Designing a Minibinder for a Burkholderiaceae PAAR Protein

The target was a zinc-binding Pro-Ala-Ala-Arg (PAAR) domain-containing protein from Burkholderiaceae.

Target sequence: MHRKMIVQGDKTTKNGVVTTGDPTMTCGGKPLAFVGAEVSCPACNSTGKIANVMPYMPMTFCGGKQVALEDDICLCKCDPAPKLIASQSDMVMTM

Starting binder sequence: DKEQRKAIKKYQKLDKYAKKGKLKKAKKAYRKLVKYVKKGKSHKNFYKLMLKQAKLILKKAKAAQ

Computed backbone of the complex, before any changes:
């Protein structure tokens, strides 16, 4: 089972947009997102943060940033928390 | 995919030694990671990214001495 890695610009199930990425870590020219990266969520008019959902293998970028994966959640004011949708399928993490 | 899992575990070992300031072991872990991912048949772009991050971790650990 593979979960696709999330890039800046990726959406959520509530039309949120991942606004933060690490420019030292790119996939297809877009910065990769990480746990704690910001998501602008229009459904609840708040800025959320990415949290990992199991299962995943811990892998931290330089500086301690943990990789964000498809179906990770956006901790904004929405209940239930929206899920992240990956736009690319080249970089995945196996479970 | 056991191939990628093993690569990630080797990367985690490198990261652990670098955080502890054990440069000799971190460099050895880096060489083992490179050797392993060069044999890989899939995840090529992921491994390129992984190796780039591994180099940055080592550079940062060396600068901290």
């Amino acid at each position: 089972m593979h979960r696709k890695m999330i890039v800046q610009g990726d959406k959520t199930t509530k039309n949120g947009v991942v606004t933060t990425g690490d420019p030292t870590m790119t996939c297809g020219g877009k910065p990769l997102a990480f746990v704690g990266a910001e998501v602008s969520c229009p459904a609840c008019n708040s800025t959320g943060k990415i949290a990992n959902v199991m299962p995943y293998m811990p892998m931290t970028f330089c500086g301690g940033k943990q990789v964000a994966l498809e179906d990770d959640i956006c901790l904004c004011k929405c209940d239930p928390a929206p899920k992240l949708i990956a736009s690319q399928s080249d970089m995945v993490m196996t479970m | 995919d056991k191939e990628q899992r093993k690569a990630i575990k080797k990367y985690q070992k490198l990261d652990k030694y670098a955080k502890k300031g054990k440069l000799k072991k971190a460099k050895k872990a880096y060489r083992k990671l490179v050797k392993y991912v060069k044999k890989g048949k899939s995840h090529k772009n992921f491994y390129k990214l992984m190796l780039k991050q591994a180099k940055l971790i080592l550079k940062k650990a060396k600068a901290a001495q």

Every structure and outcome described here came from a computational prediction, not a laboratory measurement.

Round 1 changed the binder by D15->P/H43->K. D15, in helix 1, hydrogen-bonded to target T60, while H43, in a loop, grazed target H2 and V92. The pair was predicted to impair binding severely, and no reliable complex emerged. Proline cannot supply the same hydrogen bond and tends to disrupt helices, making it the likelier culprit. The starting design remained the running best.

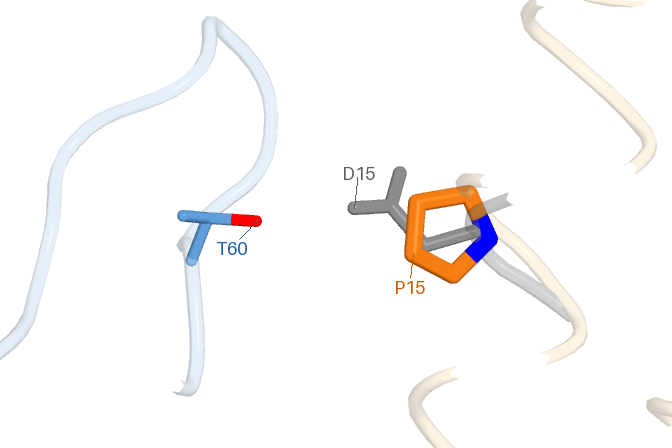
D15->P near target T60, overlaid on the earlier pose, with the old side chain gray, the new one orange and target residues blue. These views use one predicted model apiece and draw its polar contacts as dashes; a bond that most other predictions lack is treated as absent in the text.

Round 2 tried D1->E/M50->F. The binder's terminal D1 rested against target H2 and T94, and M50, in helix 3, against target M59. The calculation strongly disfavored the variant, leaving its placement uncertain. A rigid ring may fit beside M59 less easily than a flexible methionine, though the two changes could not be separated.

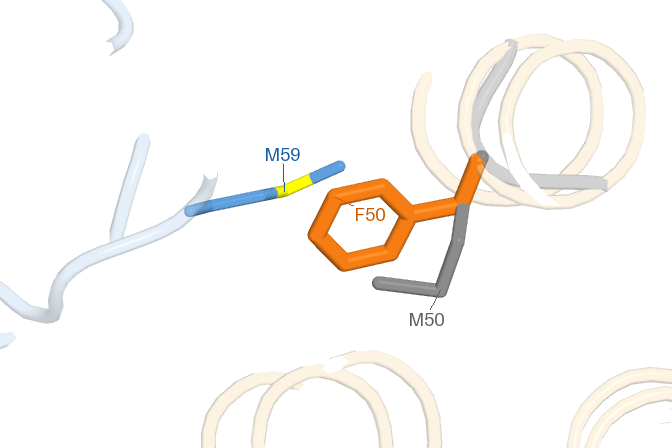
M50->F near target M59, overlaid on the earlier pose.

Round 3 made the single change K9->R in helix 1, where the lysine only brushed target M57. This was predicted to improve binding. The arginine settled against M57, probably because its broad guanidinium group offers more surface to a methionine while retaining the positive charge. The variant became the running best.

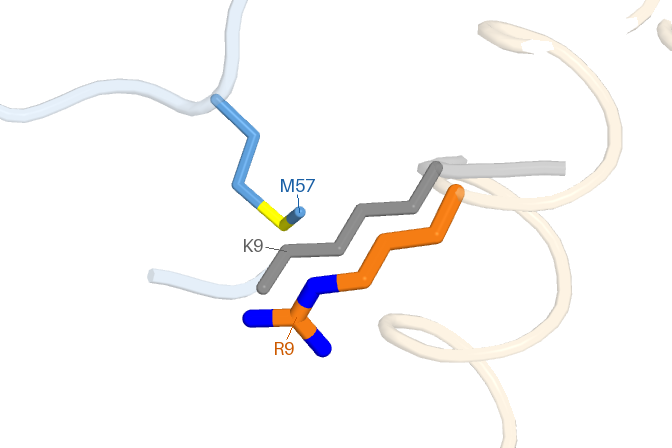
K9->R beside target M57.

Round 4 introduced K27->L/L56->M. K27, in helix 2, had no lasting contact with the target, and L56, in helix 3, lay against target C62. The calculation favored the pair, and both changes were carried forward. M56 kept the C62 contact and also reached target T24, as a longer, unbranched chain might. L27 stayed clear of the interface, although an indirect contribution remained possible.

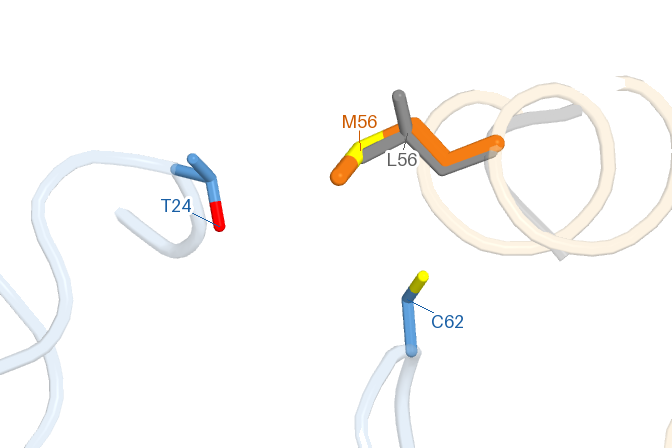
L56->M with target T24 and C62.

Round 5 combined Y11->M/Q53->L. Y11, in helix 1, contacted target M59 and F61 and hydrogen-bonded to the T60 backbone. Q53, in helix 3, bonded to the backbone of target T24 and C62 while lying against M25 and F61. Predicted binding fell far below that of the running best, with no dependable bound arrangement. Both changes removed polar groups, so the loss of backbone recognition was a plausible cause.

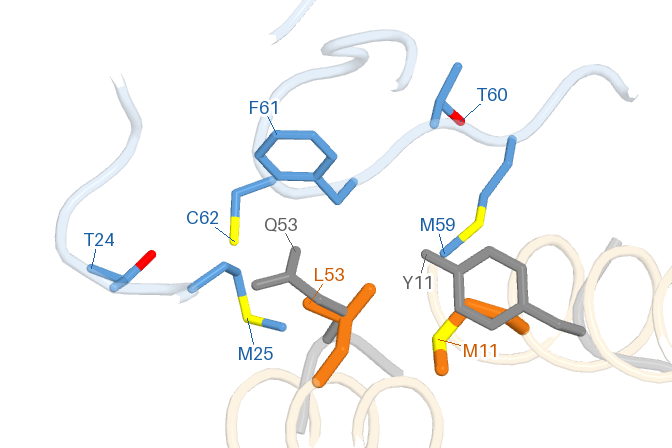
Y11->M/Q53->L with target T24, M25, M59, T60, F61 and C62.

Round 6 tested Q4->R/F46->V. Q4, in helix 1, leaned on target T94 and hydrogen-bonded to the strand backbone at V92 and T94. F46, in helix 3, sat against target M5 and M59. The combination was heavily disfavored, and the calculation could not position it with confidence. Arginine lacks the side-chain hydrogen-bond acceptor of glutamine, and valine covers much less surface than phenylalanine; either could have mattered.

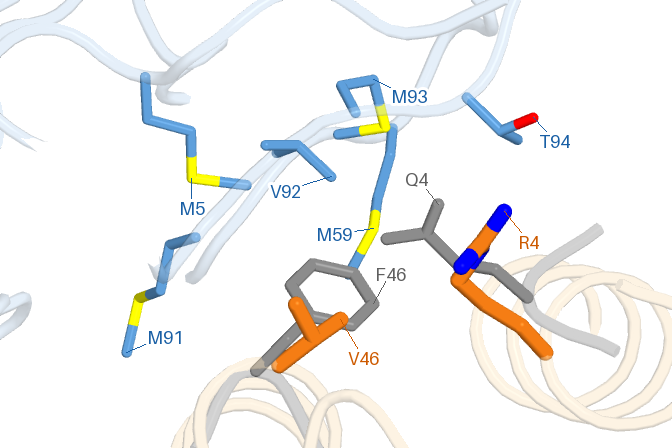
Q4->R/F46->V overlaid on the earlier pose, with target M5, M59 and M91 through T94.

In round 7 the changes were R5->Q/M56->I. R5, in helix 1, touched target M57 and T94, and M56 spanned target T24 and C62. Together they were predicted to impair binding markedly. Q5 retained only M57, while I56 lost T24 and scarcely reached C62. Both replacements appeared too short to preserve the earlier contacts.

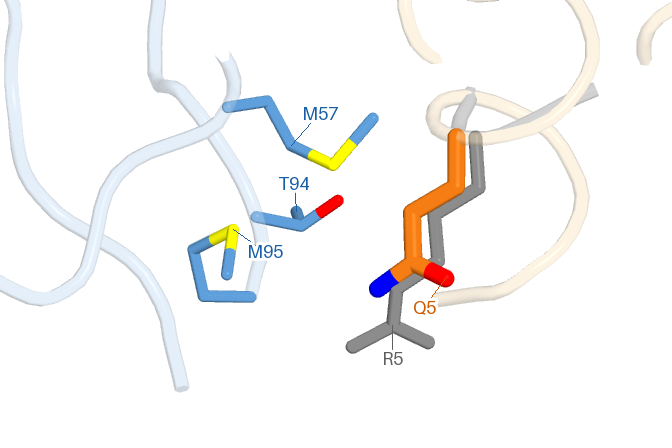
R5->Q near target M57, T94 and M95.

Round 8 paired Y11->W/I57->V. Y11 lay along target M59 through F61, and I57, in helix 3, met target C62. The variant was strongly disfavored by the calculation. W11 nevertheless kept the T60 backbone bond and contacted M59, T60 and F61, whereas V57 lost steady contact with the target. The shorter valine offered the more visible explanation, but a cost from the bulkier tryptophan could not be excluded.

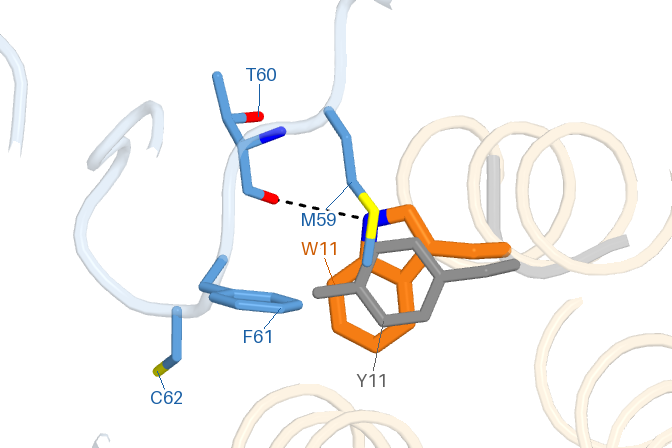
Y11->W with target M59, T60, F61 and C62.

Round 9 placed I8->F/L49->Y in the binder. I8, in helix 1, nestled against target M57 and M59, and L49, in helix 3, against target M25, F61 and M91. The calculation predicted a severe impairment of binding and gave no trustworthy complex. One or both aromatic rings may have crowded sites that had accommodated smaller aliphatic groups.

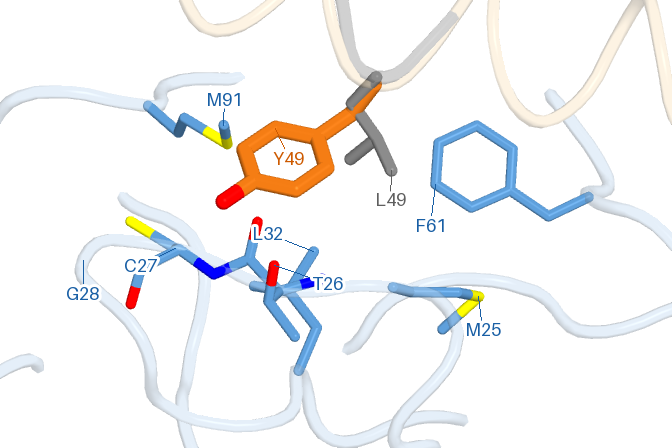
L49->Y overlaid on the earlier pose, with nearby target residues including M25, F61 and M91.

Round 10 examined G40->A/L49->I. G40 occupied a binder loop without steady target contact, while L49 bridged target M25, F61 and M91. This pair was also strongly disfavored. I49 kept M25 and M91 but lost F61; binder F46 gained contact with target M91, and binder Q53 lost its bond to target T24. Together with round 9, this suggested that the site was sensitive to side-chain shape, although alanine might also have strained the loop.

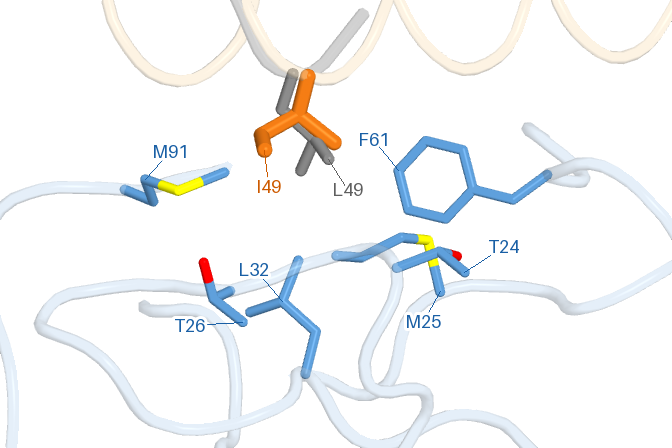
L49->I among target residues including T24, M25, F61 and M91.

Round 11 applied F46->H alone, replacing the ring that lay against target M5 and M59. Binding was predicted to be greatly impaired, and the binder had no well-defined placement. Histidine is aromatic but smaller and more polar, so these methionines probably called for a sizable hydrophobic partner. The same reading fitted the valine in round 6.

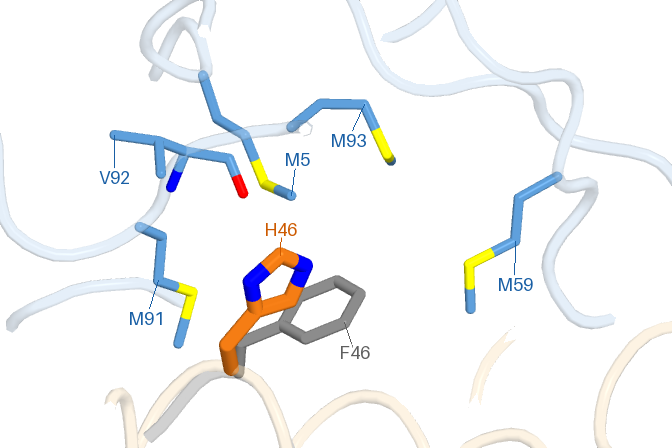
F46->H overlaid on the earlier pose, with target M5, M59, M91, V92 and M93.

Round 12 made two changes in helix 3, N45->A/K60->E. N45 touched and hydrogen-bonded to target D90, and K60 skimmed target C62 and G63. The calculation disfavored the result by a wide margin. A45 contacted target M91 instead of D90, and E60 came to rest against C62. These contacts apparently did not offset the lost hydrogen bond, the charge reversal, or both.

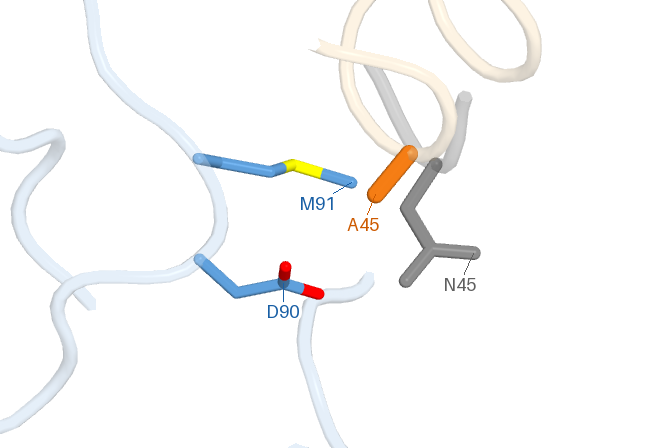
N45->A with target D90 and M91.

Round 13 brought together F46->Q/I57->W, at the binder's contacts with target M5 and M59 and with target C62, respectively. A large impairment of binding was predicted, without a credible docked structure. Polar glutamine fitted the pattern that position 46 needed hydrophobic bulk, though tryptophan may also have been too large beside C62.

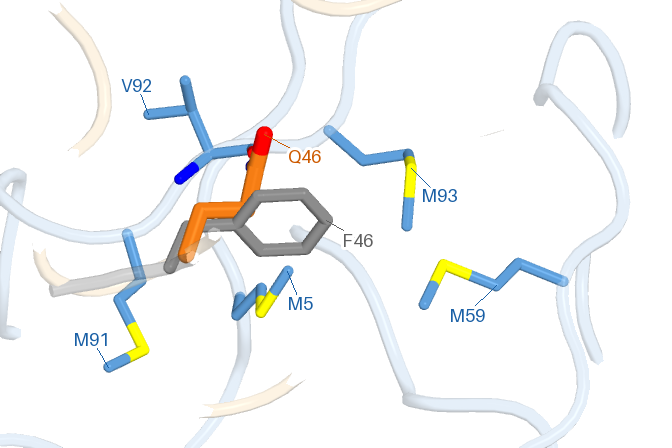
F46->Q overlaid on the earlier pose, with target M5, M59, M91, V92 and M93.

Round 14 tested Q4->F by itself, at the residue bonded to the backbone of target V92 and T94. It was sharply disfavored, and the calculation found no convincing arrangement. An amide can both donate and accept hydrogen bonds along a strand. Neither phenylalanine nor the earlier arginine side chain can do both, which may explain the two results.

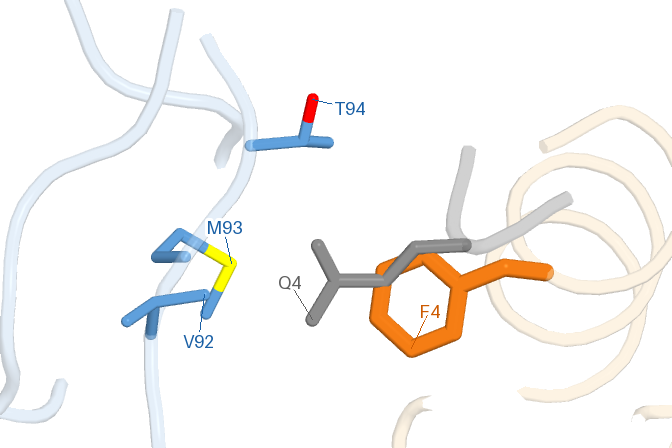
Q4->F overlaid on the earlier pose, with target V92, M93 and T94.

Round 15 tried D1->S/Q53->L. D1 by then made only glancing contact with target T94, while Q53 bonded to the target backbone at T24 and C62. The pair was predicted to impair binding substantially. S1 formed a bond to T94 through its own backbone, and L53 still touched target M25 and F61, but the glutamine's bonds were gone. Other contacts shifted: binder Q4 and N45 picked up target M93 and M91, while binder I8, N45 and L49 lost their respective links to target M59, D90 and M25. As in round 5, the amide at position 53 seemed important, perhaps for holding the interface in register.

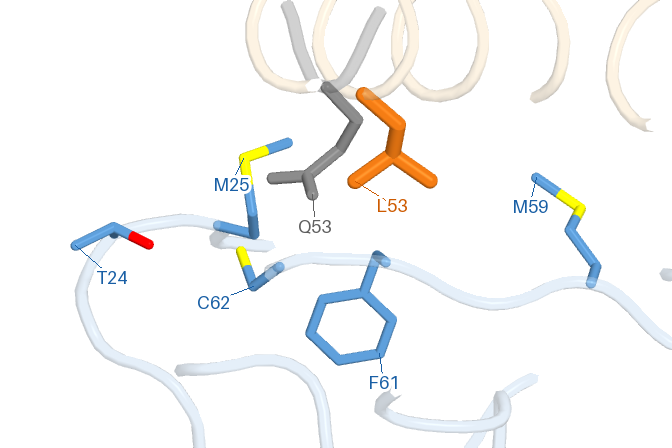
Q53->L with target T24, M25, M59, F61 and C62.

Round 16 introduced K2->R/A61->L, in helices 1 and 3, where neither residue had a persistent target contact. The calculation favored this variant, which became the running best. Neither new side chain engaged the target steadily, although binder K60 now lay against target C62. The contacts did not clearly explain the gain or assign it to either change.

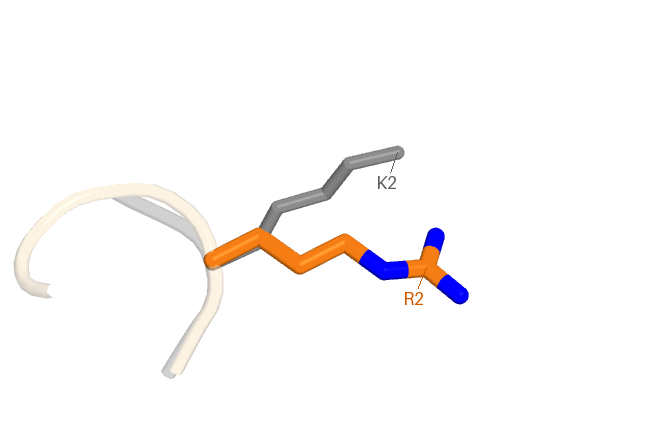
K2->R, with no target residue close enough to be drawn.

The best design overall carried K2->R/K9->R/K27->L/L56->M/A61->L. Its interface was modelled with confidence, and it was predicted to bind far better than the starting design.

Final binder sequence: DREQRKAIRKYQKLDKYAKKGKLKKALKAYRKLVKYVKKGKSHKNFYKLMLKQAKMILKKLKAAQ

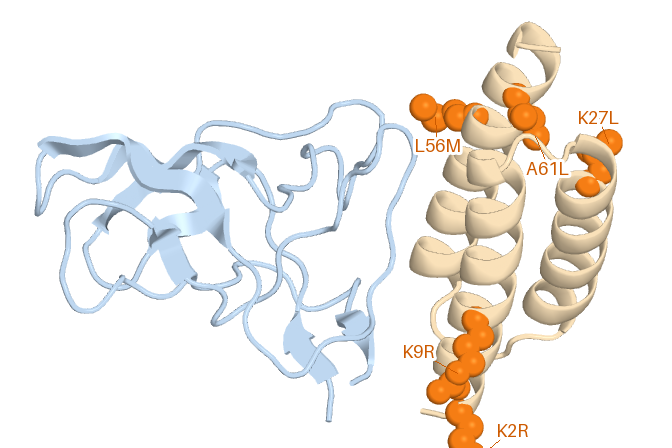
The final complex, with the target pale blue, the binder pale orange and the changed side chains as orange spheres.

For this target, the predictions favored hydrophobic side chains fitted to a methionine-rich surface. Binder F46 supplied a large nonpolar ring for target M5 and M59, with binder I8 and M50 also against M59, and binder L49 matched target M25, F61 and M91. Reach was favored at the margins, with binder R5 and R9 on target M57, and binder M56 and I57 on target C62.

The predictions also favored keeping polar anchors: binder Q4 on the target backbone at V92 and T94, Q53 on the backbone at T24 and C62, Y11 and D15 at target T60, and N45 at target D90. Replacements to avoid included a smaller or more polar residue at binder position 46, loss of the amide at 4 or 53, shorter chains at 5, 56 or 57, and new aromatic rings at 8, 49 or 50. Of these warnings, only those for positions 4 and 46 rested on single changes; the others were inferred from pairs.